Student: The target is the sulfurtransferase TusA from Alphaproteobacteria: MSETADIYDLRGLNCPLPVLKAKRRLADMAVGSQLWLETTDPLAVIDIPAFCQDAGHRLVETKAVEGGHRFLIERAG

The starting design is an antibody Fv: VH: DVQLKQSGSSLVQPSQSLSVTCTVSGFSLTRNPVHWVRQSPGKGLEWLGVIDNEGDTFYNAAFISRLSITKDNSKSQVFFKMNSLQARDTAIYYCARSEPYEGGEGYIDYWGQGTSVTVSS VL: DIQVTQTPSSLSASLGGKVTITCKTSQDIRKKVAWYQHKPGKGPRLLIHYASTLQPGIPSRFSGSGSGRDYSFSISNLEPEDIATYYCLQHQDLFTFGGGTKLEIK

In silico complex, binder last:
Amino acid sequence: MSETADIYDLRGLNCPLPVLKAKRRLADMAVGSQLWLETTDPLAVIDIPAFCQDAGHRLVETKAVEGGHRFLIERAG
Amino acid sequence: DVQLKQSGSSLVQPSQSLSVTCTVSGFSLTRNPVHWVRQSPGKGLEWLGVIDNEGDTFYNAAFISRLSITKDNSKSQVFFKMNSLQARDTAIYYCARSEPYEGGEGYIDYWGQGTSVTVSS
Amino acid sequence: DIQVTQTPSSLSASLGGKVTITCKTSQDIRKKVAWYQHKPGKGPRLLIHYASTLQPGIPSRFSGSGSGRDYSFSISNLEPEDIATYYCLQHQDLFTFGGGTKLEIK
């Protein structure tokens, strides 16, 4: 299985949409699979980790990128 | 300039459906969510739902069973449909867009003119 | 669902005075609150976002504060154009408006 995760482009969306969309996308993925979220909302650095903690997903990595951040999330069951 | 122009006012009989078209200019529906909000006499503002850049919808739970929001990106139009209207649904209905703003939060800043809807009793 | 309780439902105050409106939420909304001014015949106008950040072009006599579940909005040096209905909006999870506060100036 490729270890390259898809990138879900959430740039330009503001709270609460990045989390709402990430939640819906992750619910349709296999347990153990990974997804990158790319965001521009300044609040995402608070909201995405909180979502992962609340939902029990693993936040594998956070990267700063031009104009925002990327978050690597591993779906948990 | 950002503009949201709504179809005109309606008189609706009880149990019938409402359809409102919101035509946008100055921004792209492929990049910007559009919200629907109503203002009823005595109740104030109520958020009804949103259609996002990809066409995903999120609805107020109280309305989800009778509300449908769709869009046509090529025509720059968002379509609002609500079924089974009753007197309590008499309100002004608005389409609105969030500001695409660095540092912006999920707030609604640009509003259409409103569509006045009266449900006859 | 996040419930929003906005108080008071109406206010009457004198020109040059100060009023304060509050919104309480059923859950911590992490400052995800905006404040709107709504006048008849016009669309709502965003005044404040993220609990306390004033929108460009909005006079500094408008202010907001709060955290957690408790948020406040104030207008000082009241002017005749401030006659309106004011709403808070939570956006931590979906969107919920407060019930509104109708402001009159006596």

Where do they meet?

Tutor: The site includes target Tyr8 on a strand, loop residues Gly12 to Pro16, Thr40 and Asp41, and two helical stretches. One presents Leu17, Leu20, Lys21 and Arg24, the other Pro42, Leu43, Ile46, Asp47, Ala50 and Asp54. Numbering runs sequentially along each chain, without an antibody scheme. All structures and binding effects here are computed and would need testing in the laboratory. Each variant is compared with the parent, the best design so far.

Student: What happens with heavy Asp52 to Leu and heavy Glu105 to Asp?

Tutor: Predicted affinity falls sharply, and the parent stays. Heavy Asp52, in CDR-H2, lies against target Lys21 and forms a salt bridge with it, while heavy Glu105 in CDR-H3 only grazes target Asn14. Leucine cannot pair with a charge, which makes it the likelier culprit. But the variant has no reliable modelled pose, and the two mutations cannot be separated.

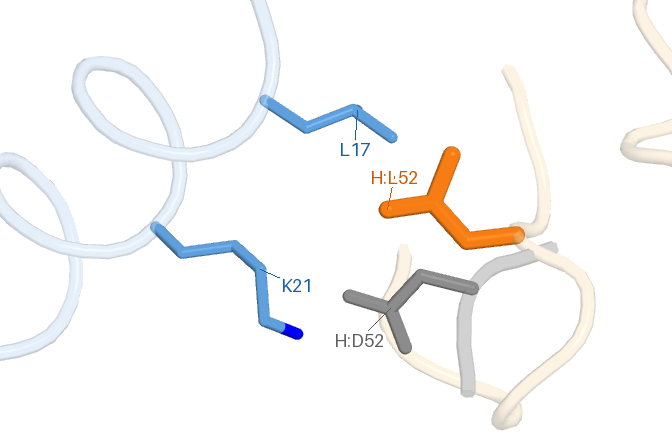
Heavy Asp52 to Leu near target Leu17 and Lys21, with the old side chain gray, the new one orange and target residues blue. The close-ups each come from a single predicted structure, whose polar contacts are dashed; only those that persist from model to model count as bonds in the text.

Student: And light Gln92 to Leu with light Leu94 to Ile, both in CDR-L3?

Tutor: Predicted binding is reduced, so neither is kept. Locally little changes: light residue 92 still brushes target Pro16, and light residue 94 still rests on target Leu20. Farther away, heavy Pro33 loses target Leu13, heavy Glu54 loses its hydrogen bond to target Tyr8, and heavy Glu99 loses its backbone hydrogen bond to target Asn14. The new shapes may shift how the whole antibody sits.

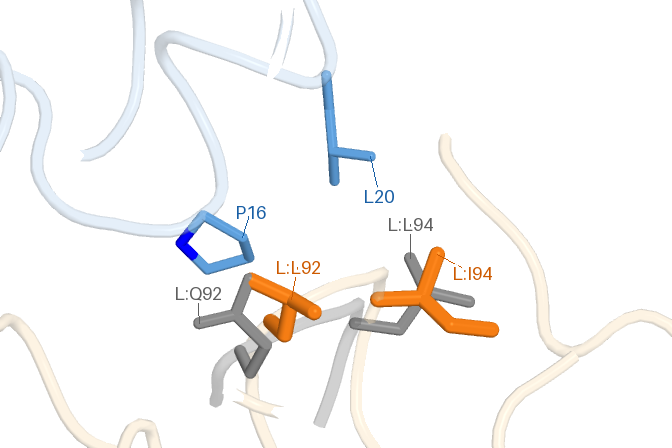
Light Gln92 to Leu and light Leu94 to Ile, with target Pro16 and Leu20.

Student: What about heavy Ser98 to Ile?

Tutor: It ranks better and becomes the parent. Neither side chain makes a lasting contact with the target, so the interface does not explain the gain. A larger, branched hydrophobic residue might help support CDR-H3, but that is conjecture.

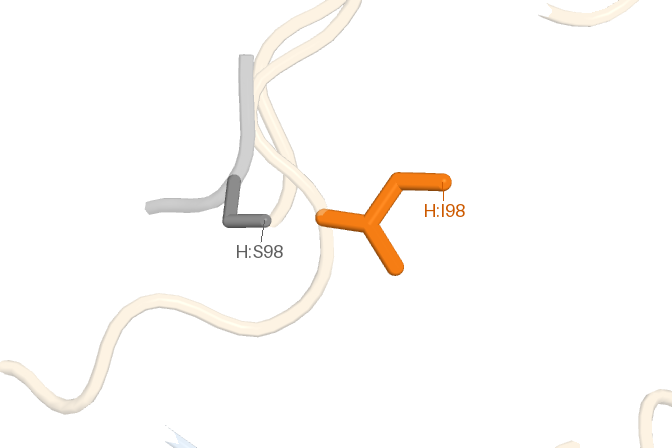
Heavy Ser98 to Ile, with no target residue near enough to be drawn.

Student: How do heavy Thr57 to Pro and light His91 to Ile fare?

Tutor: The pair is computed to be unfavorable and is dropped. Proline keeps the backbone hydrogen bond from heavy position 57 to target Arg24, and isoleucine sits against target Cys15 as the histidine does. However, light Lys32 loses contact with target Leu43. Either a stiffer CDR-H2 or a differently shaped side chain in CDR-L3 could be responsible.

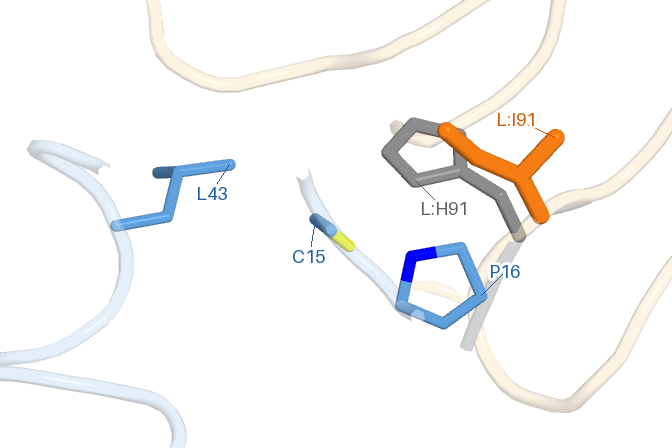
Light His91 to Ile, with target Cys15, Pro16 and Leu43.

Student: What does light Gln92 to Arg do?

Tutor: Predicted binding is essentially unchanged, and the parent stands. The glutamine hardly reaches target Pro16, whereas arginine forms a salt bridge with target Asp54. Heavy Tyr101 also gains a backbone hydrogen bond to target Asn14. Light Arg30 already pairs with that aspartate, so a second positive partner may add little.

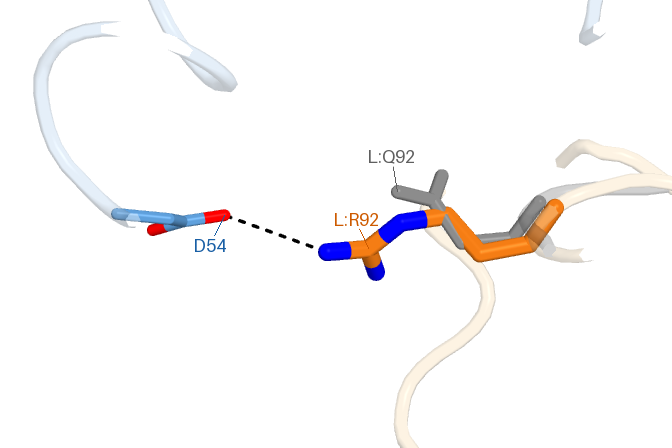
Light Gln92 to Arg, with target Asp54.

Student: And light Arg30 to Lys, in CDR-L1?

Tutor: It ranks about level with the parent and is not adopted. Lysine keeps the salt bridge to target Asp54 but gives up the arginine's packing against target Ala50. In this setting, either positive side chain seems adequate.

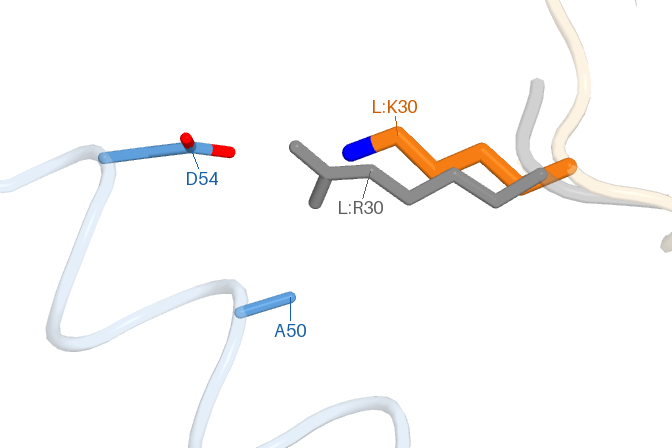
Light Arg30 to Lys, with target Ala50 and Asp54.

Student: What comes of heavy Asp52 to His with heavy Tyr101 to His?

Tutor: Predicted binding is greatly reduced, and both are discarded. Heavy His52 touches target Leu17 and Lys21, but the salt bridge is gone. In CDR-H3, heavy His101 loses the tyrosine's contact with target Pro42. Both variants that remove heavy Asp52 rank far worse, suggesting that Lys21 needs an acidic partner here, though each carries a second mutation.

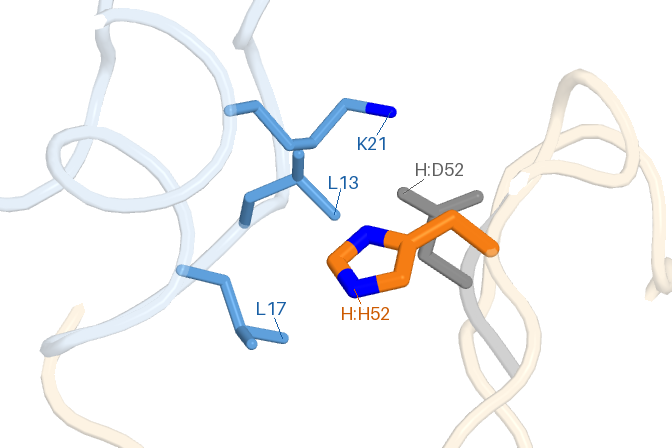
Heavy Asp52 to His, with target Leu13, Leu17 and Lys21.

Student: How about heavy Tyr101 to Asp and heavy Tyr107 to Arg?

Tutor: Predicted affinity holds roughly steady, so the parent remains. Heavy Tyr101's packing on target Pro42 and heavy Tyr107's hydrogen bond to target Asp41 both disappear, and neither replacement settles on the target. The contacts do not explain why this costs so little. It does suggest that Tyr101 is dispensable, which strengthens the suspicion about Asp52.

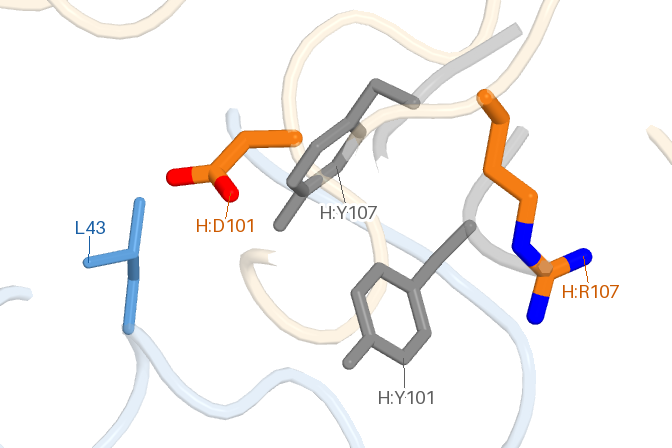
Heavy Tyr101 to Asp and heavy Tyr107 to Arg near target Leu43, with the old binder overlaid on the new pose.

Student: What is the effect of light Phe95 to Asp?

Tutor: This mutation ranks worse and is left behind. The phenylalanine in CDR-L3 lies against target Pro16, which aspartate scarcely touches. A proline ring offers a nonpolar surface and no hydrogen bond donor, so a short, charged side chain is probably a poor match.

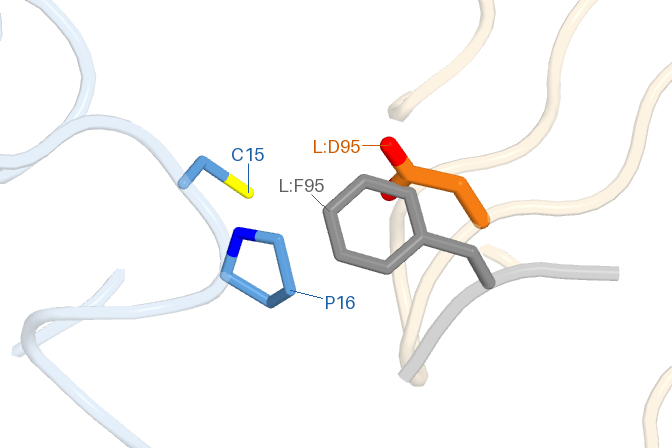
Light Phe95 to Asp, with target Cys15 and Pro16.

Student: And heavy Tyr101 to Val together with light Lys32 to Asn?

Tutor: Predicted affinity drops steeply, and neither carries forward. Heavy Val101 loses target Pro42. Light Lys32, in CDR-L1, lies along target Cys15 and Leu43 and forms a salt bridge with target Asp47; asparagine retains only Cys15. Heavy Pro100 gains contact with target Asn14, evidently without compensating. Since Tyr101 can be lost at little cost elsewhere, the short, polar asparagine is the likelier cause, although it is not isolated.

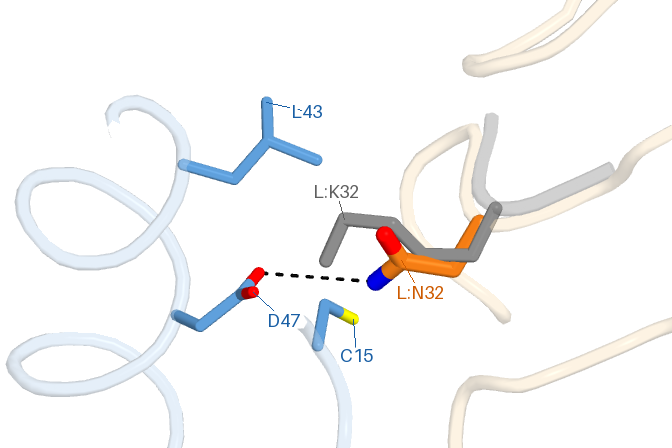
Light Lys32 to Asn, with target Cys15, Leu43 and Asp47.

Student: What about heavy Phe58 to Trp and heavy Glu99 to Asp?

Tutor: The pair is computed to be about neutral, and the parent is retained. Tryptophan in CDR-H2 covers the same target residues as phenylalanine: Leu17, Leu20, Lys21 and Arg24. An aromatic ring suits this patch of leucines and long side-chain stems, and the larger ring finds no new partner. Heavy Asp99 preserves the backbone hydrogen bond to target Asn14.

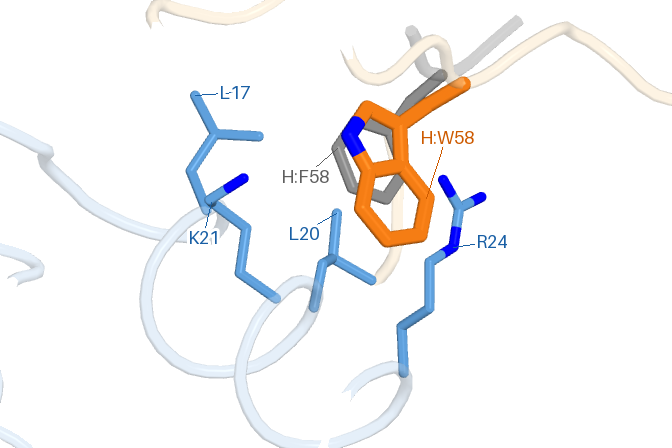
Heavy Phe58 to Trp, with target Leu17, Leu20, Lys21 and Arg24.

Student: How does heavy Glu99 to Leu with light Phe95 to Leu turn out?

Tutor: Predicted binding is improved, and both mutations enter the parent. Heavy Leu99 loses the backbone hydrogen bond and only skims target Asn14, while light Leu95 maintains the packing on target Pro16. Elsewhere, heavy Val50 now meets target Leu17 and heavy Tyr107 meets target Leu43. The pair may let hydrophobic surfaces fit more closely, but neither mutation can be credited alone.

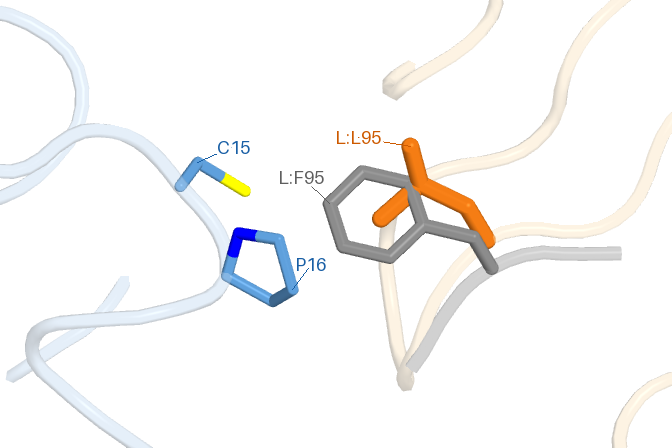
Light Phe95 to Leu, with target Cys15 and Pro16.

Student: What follows from heavy Pro100 to Thr?

Tutor: Predicted affinity rises, making this the new parent. Both residues make only glancing contact with target Asn14, so no new interaction accounts for it. Removing proline's backbone constraint may let CDR-H3 settle more comfortably.

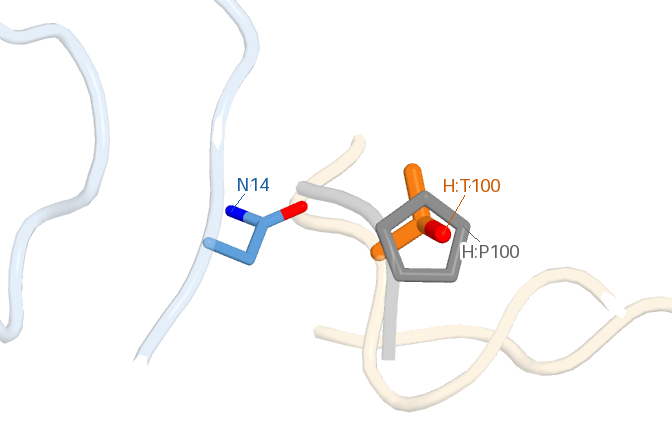
Heavy Pro100 to Thr, with target Asn14.

Student: And heavy Thr57 to Arg with light Lys32 to Ile?

Tutor: The variant ranks about the same and is not taken up. Heavy Arg57 keeps the backbone hydrogen bond to target Arg24. Light Ile32 gives up the salt bridge and target Leu43, and instead lies against target Cys15, Ile46 and Asp47. Light Arg30 also gains target Ile46, and light His91 donates a hydrogen bond to the backbone of target Cys15. Nonpolar packing may therefore be able to replace the charge pair, in a way that asparagine apparently cannot.

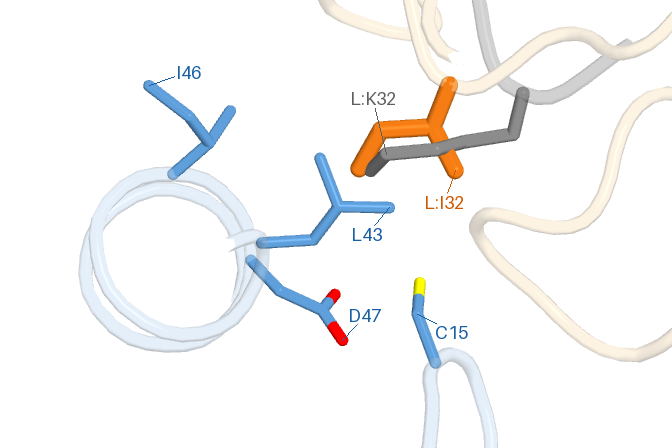
Light Lys32 to Ile, with target Cys15, Leu43, Ile46 and Asp47.

Student: What happens with heavy Glu54 to Gln?

Tutor: Predicted binding is about unchanged, so the glutamate stays. It has a hydrogen bond to target Tyr8 and a salt bridge to target Lys21, which glutamine exchanges for a hydrogen bond to Lys21. Heavy Asp52 and Asp56 also pair with that lysine, so this third charge in CDR-H2 is probably expendable.

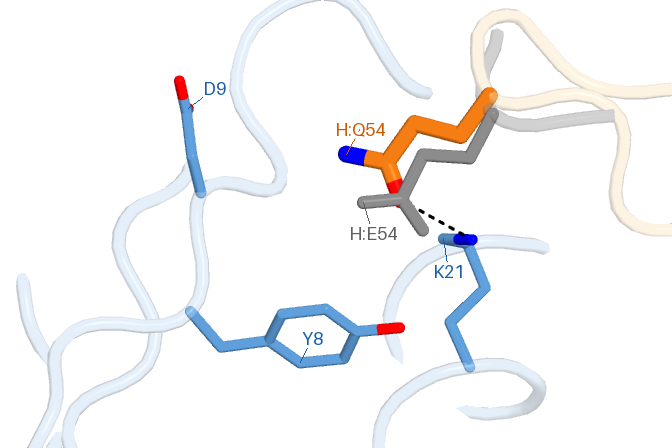
Heavy Glu54 to Gln, with target Tyr8, Asp9 and Lys21.

Student: What about heavy Tyr101 to Ser with light Arg30 to Lys?

Tutor: The combination is computed to be unfavorable and is set aside. In this parent, heavy Tyr101 packs on target Pro42 and has a backbone hydrogen bond to target Asn14. Serine loses Pro42, but forms hydrogen bonds with target Asn14 and Asp41 and touches target Leu43. Light Lys30 only brushes target Ala50 and Asp54, losing the arginine's salt bridge. Lysine keeps that bridge when introduced alone in an earlier parent, so the loss may reflect a shifted pose.

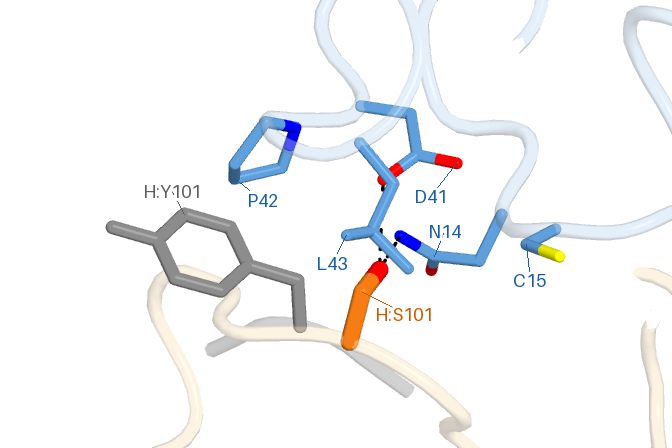
Heavy Tyr101 to Ser near target Asn14, Asp41, Pro42 and Leu43, with the old binder overlaid on the new pose.

Student: Which design is best overall?

Tutor: The one carrying heavy Ser98 to Ile, heavy Glu99 to Leu, heavy Pro100 to Thr and light Phe95 to Leu. It ranks far better than the start, and its interface is predicted with confidence.

Its sequence is: VH: DVQLKQSGSSLVQPSQSLSVTCTVSGFSLTRNPVHWVRQSPGKGLEWLGVIDNEGDTFYNAAFISRLSITKDNSKSQVFFKMNSLQARDTAIYYCARILTYEGGEGYIDYWGQGTSVTVSS VL: DIQVTQTPSSLSASLGGKVTITCKTSQDIRKKVAWYQHKPGKGPRLLIHYASTLQPGIPSRFSGSGSGRDYSFSISNLEPEDIATYYCLQHQDLLTFGGGTKLEIK

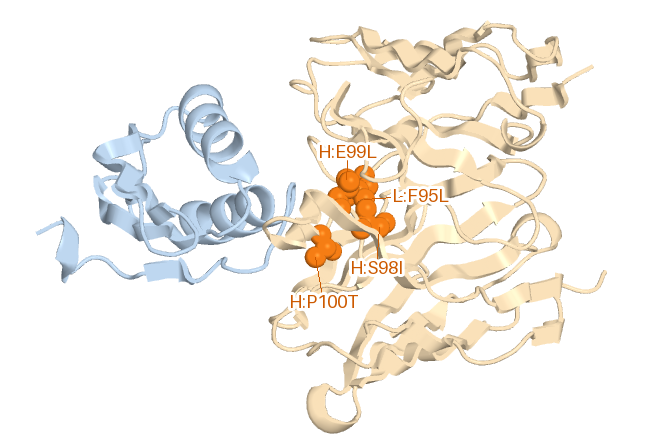
The final complex, with the target pale blue, the binder pale orange and the side chains that differ from the start as orange spheres.

Student: So what does this target want from a binder?

Tutor: The predictions favor acidic partners for target Lys21, especially at heavy position 52, with heavy Asp56 alongside; a neutral amide serves at heavy 54. They favor an aromatic ring at heavy 58 over target Leu17 and Leu20, and hydrophobic side chains at light 94 and 95 against target Leu20 and Pro16. On the other helix, they favor a positive residue at light 30 that reaches target Asp54, and lysine or a nonpolar packer such as isoleucine at light 32. In CDR-H3 they favor Ile98, Leu99 and Thr100, which hardly touch the target and may act through loop shape.

They argue against aspartate at light 95 and, less certainly because the mutations come in pairs, against losing the acid at heavy 52 or placing asparagine at light 32. Extra polar contacts alone do not ensure better predicted binding.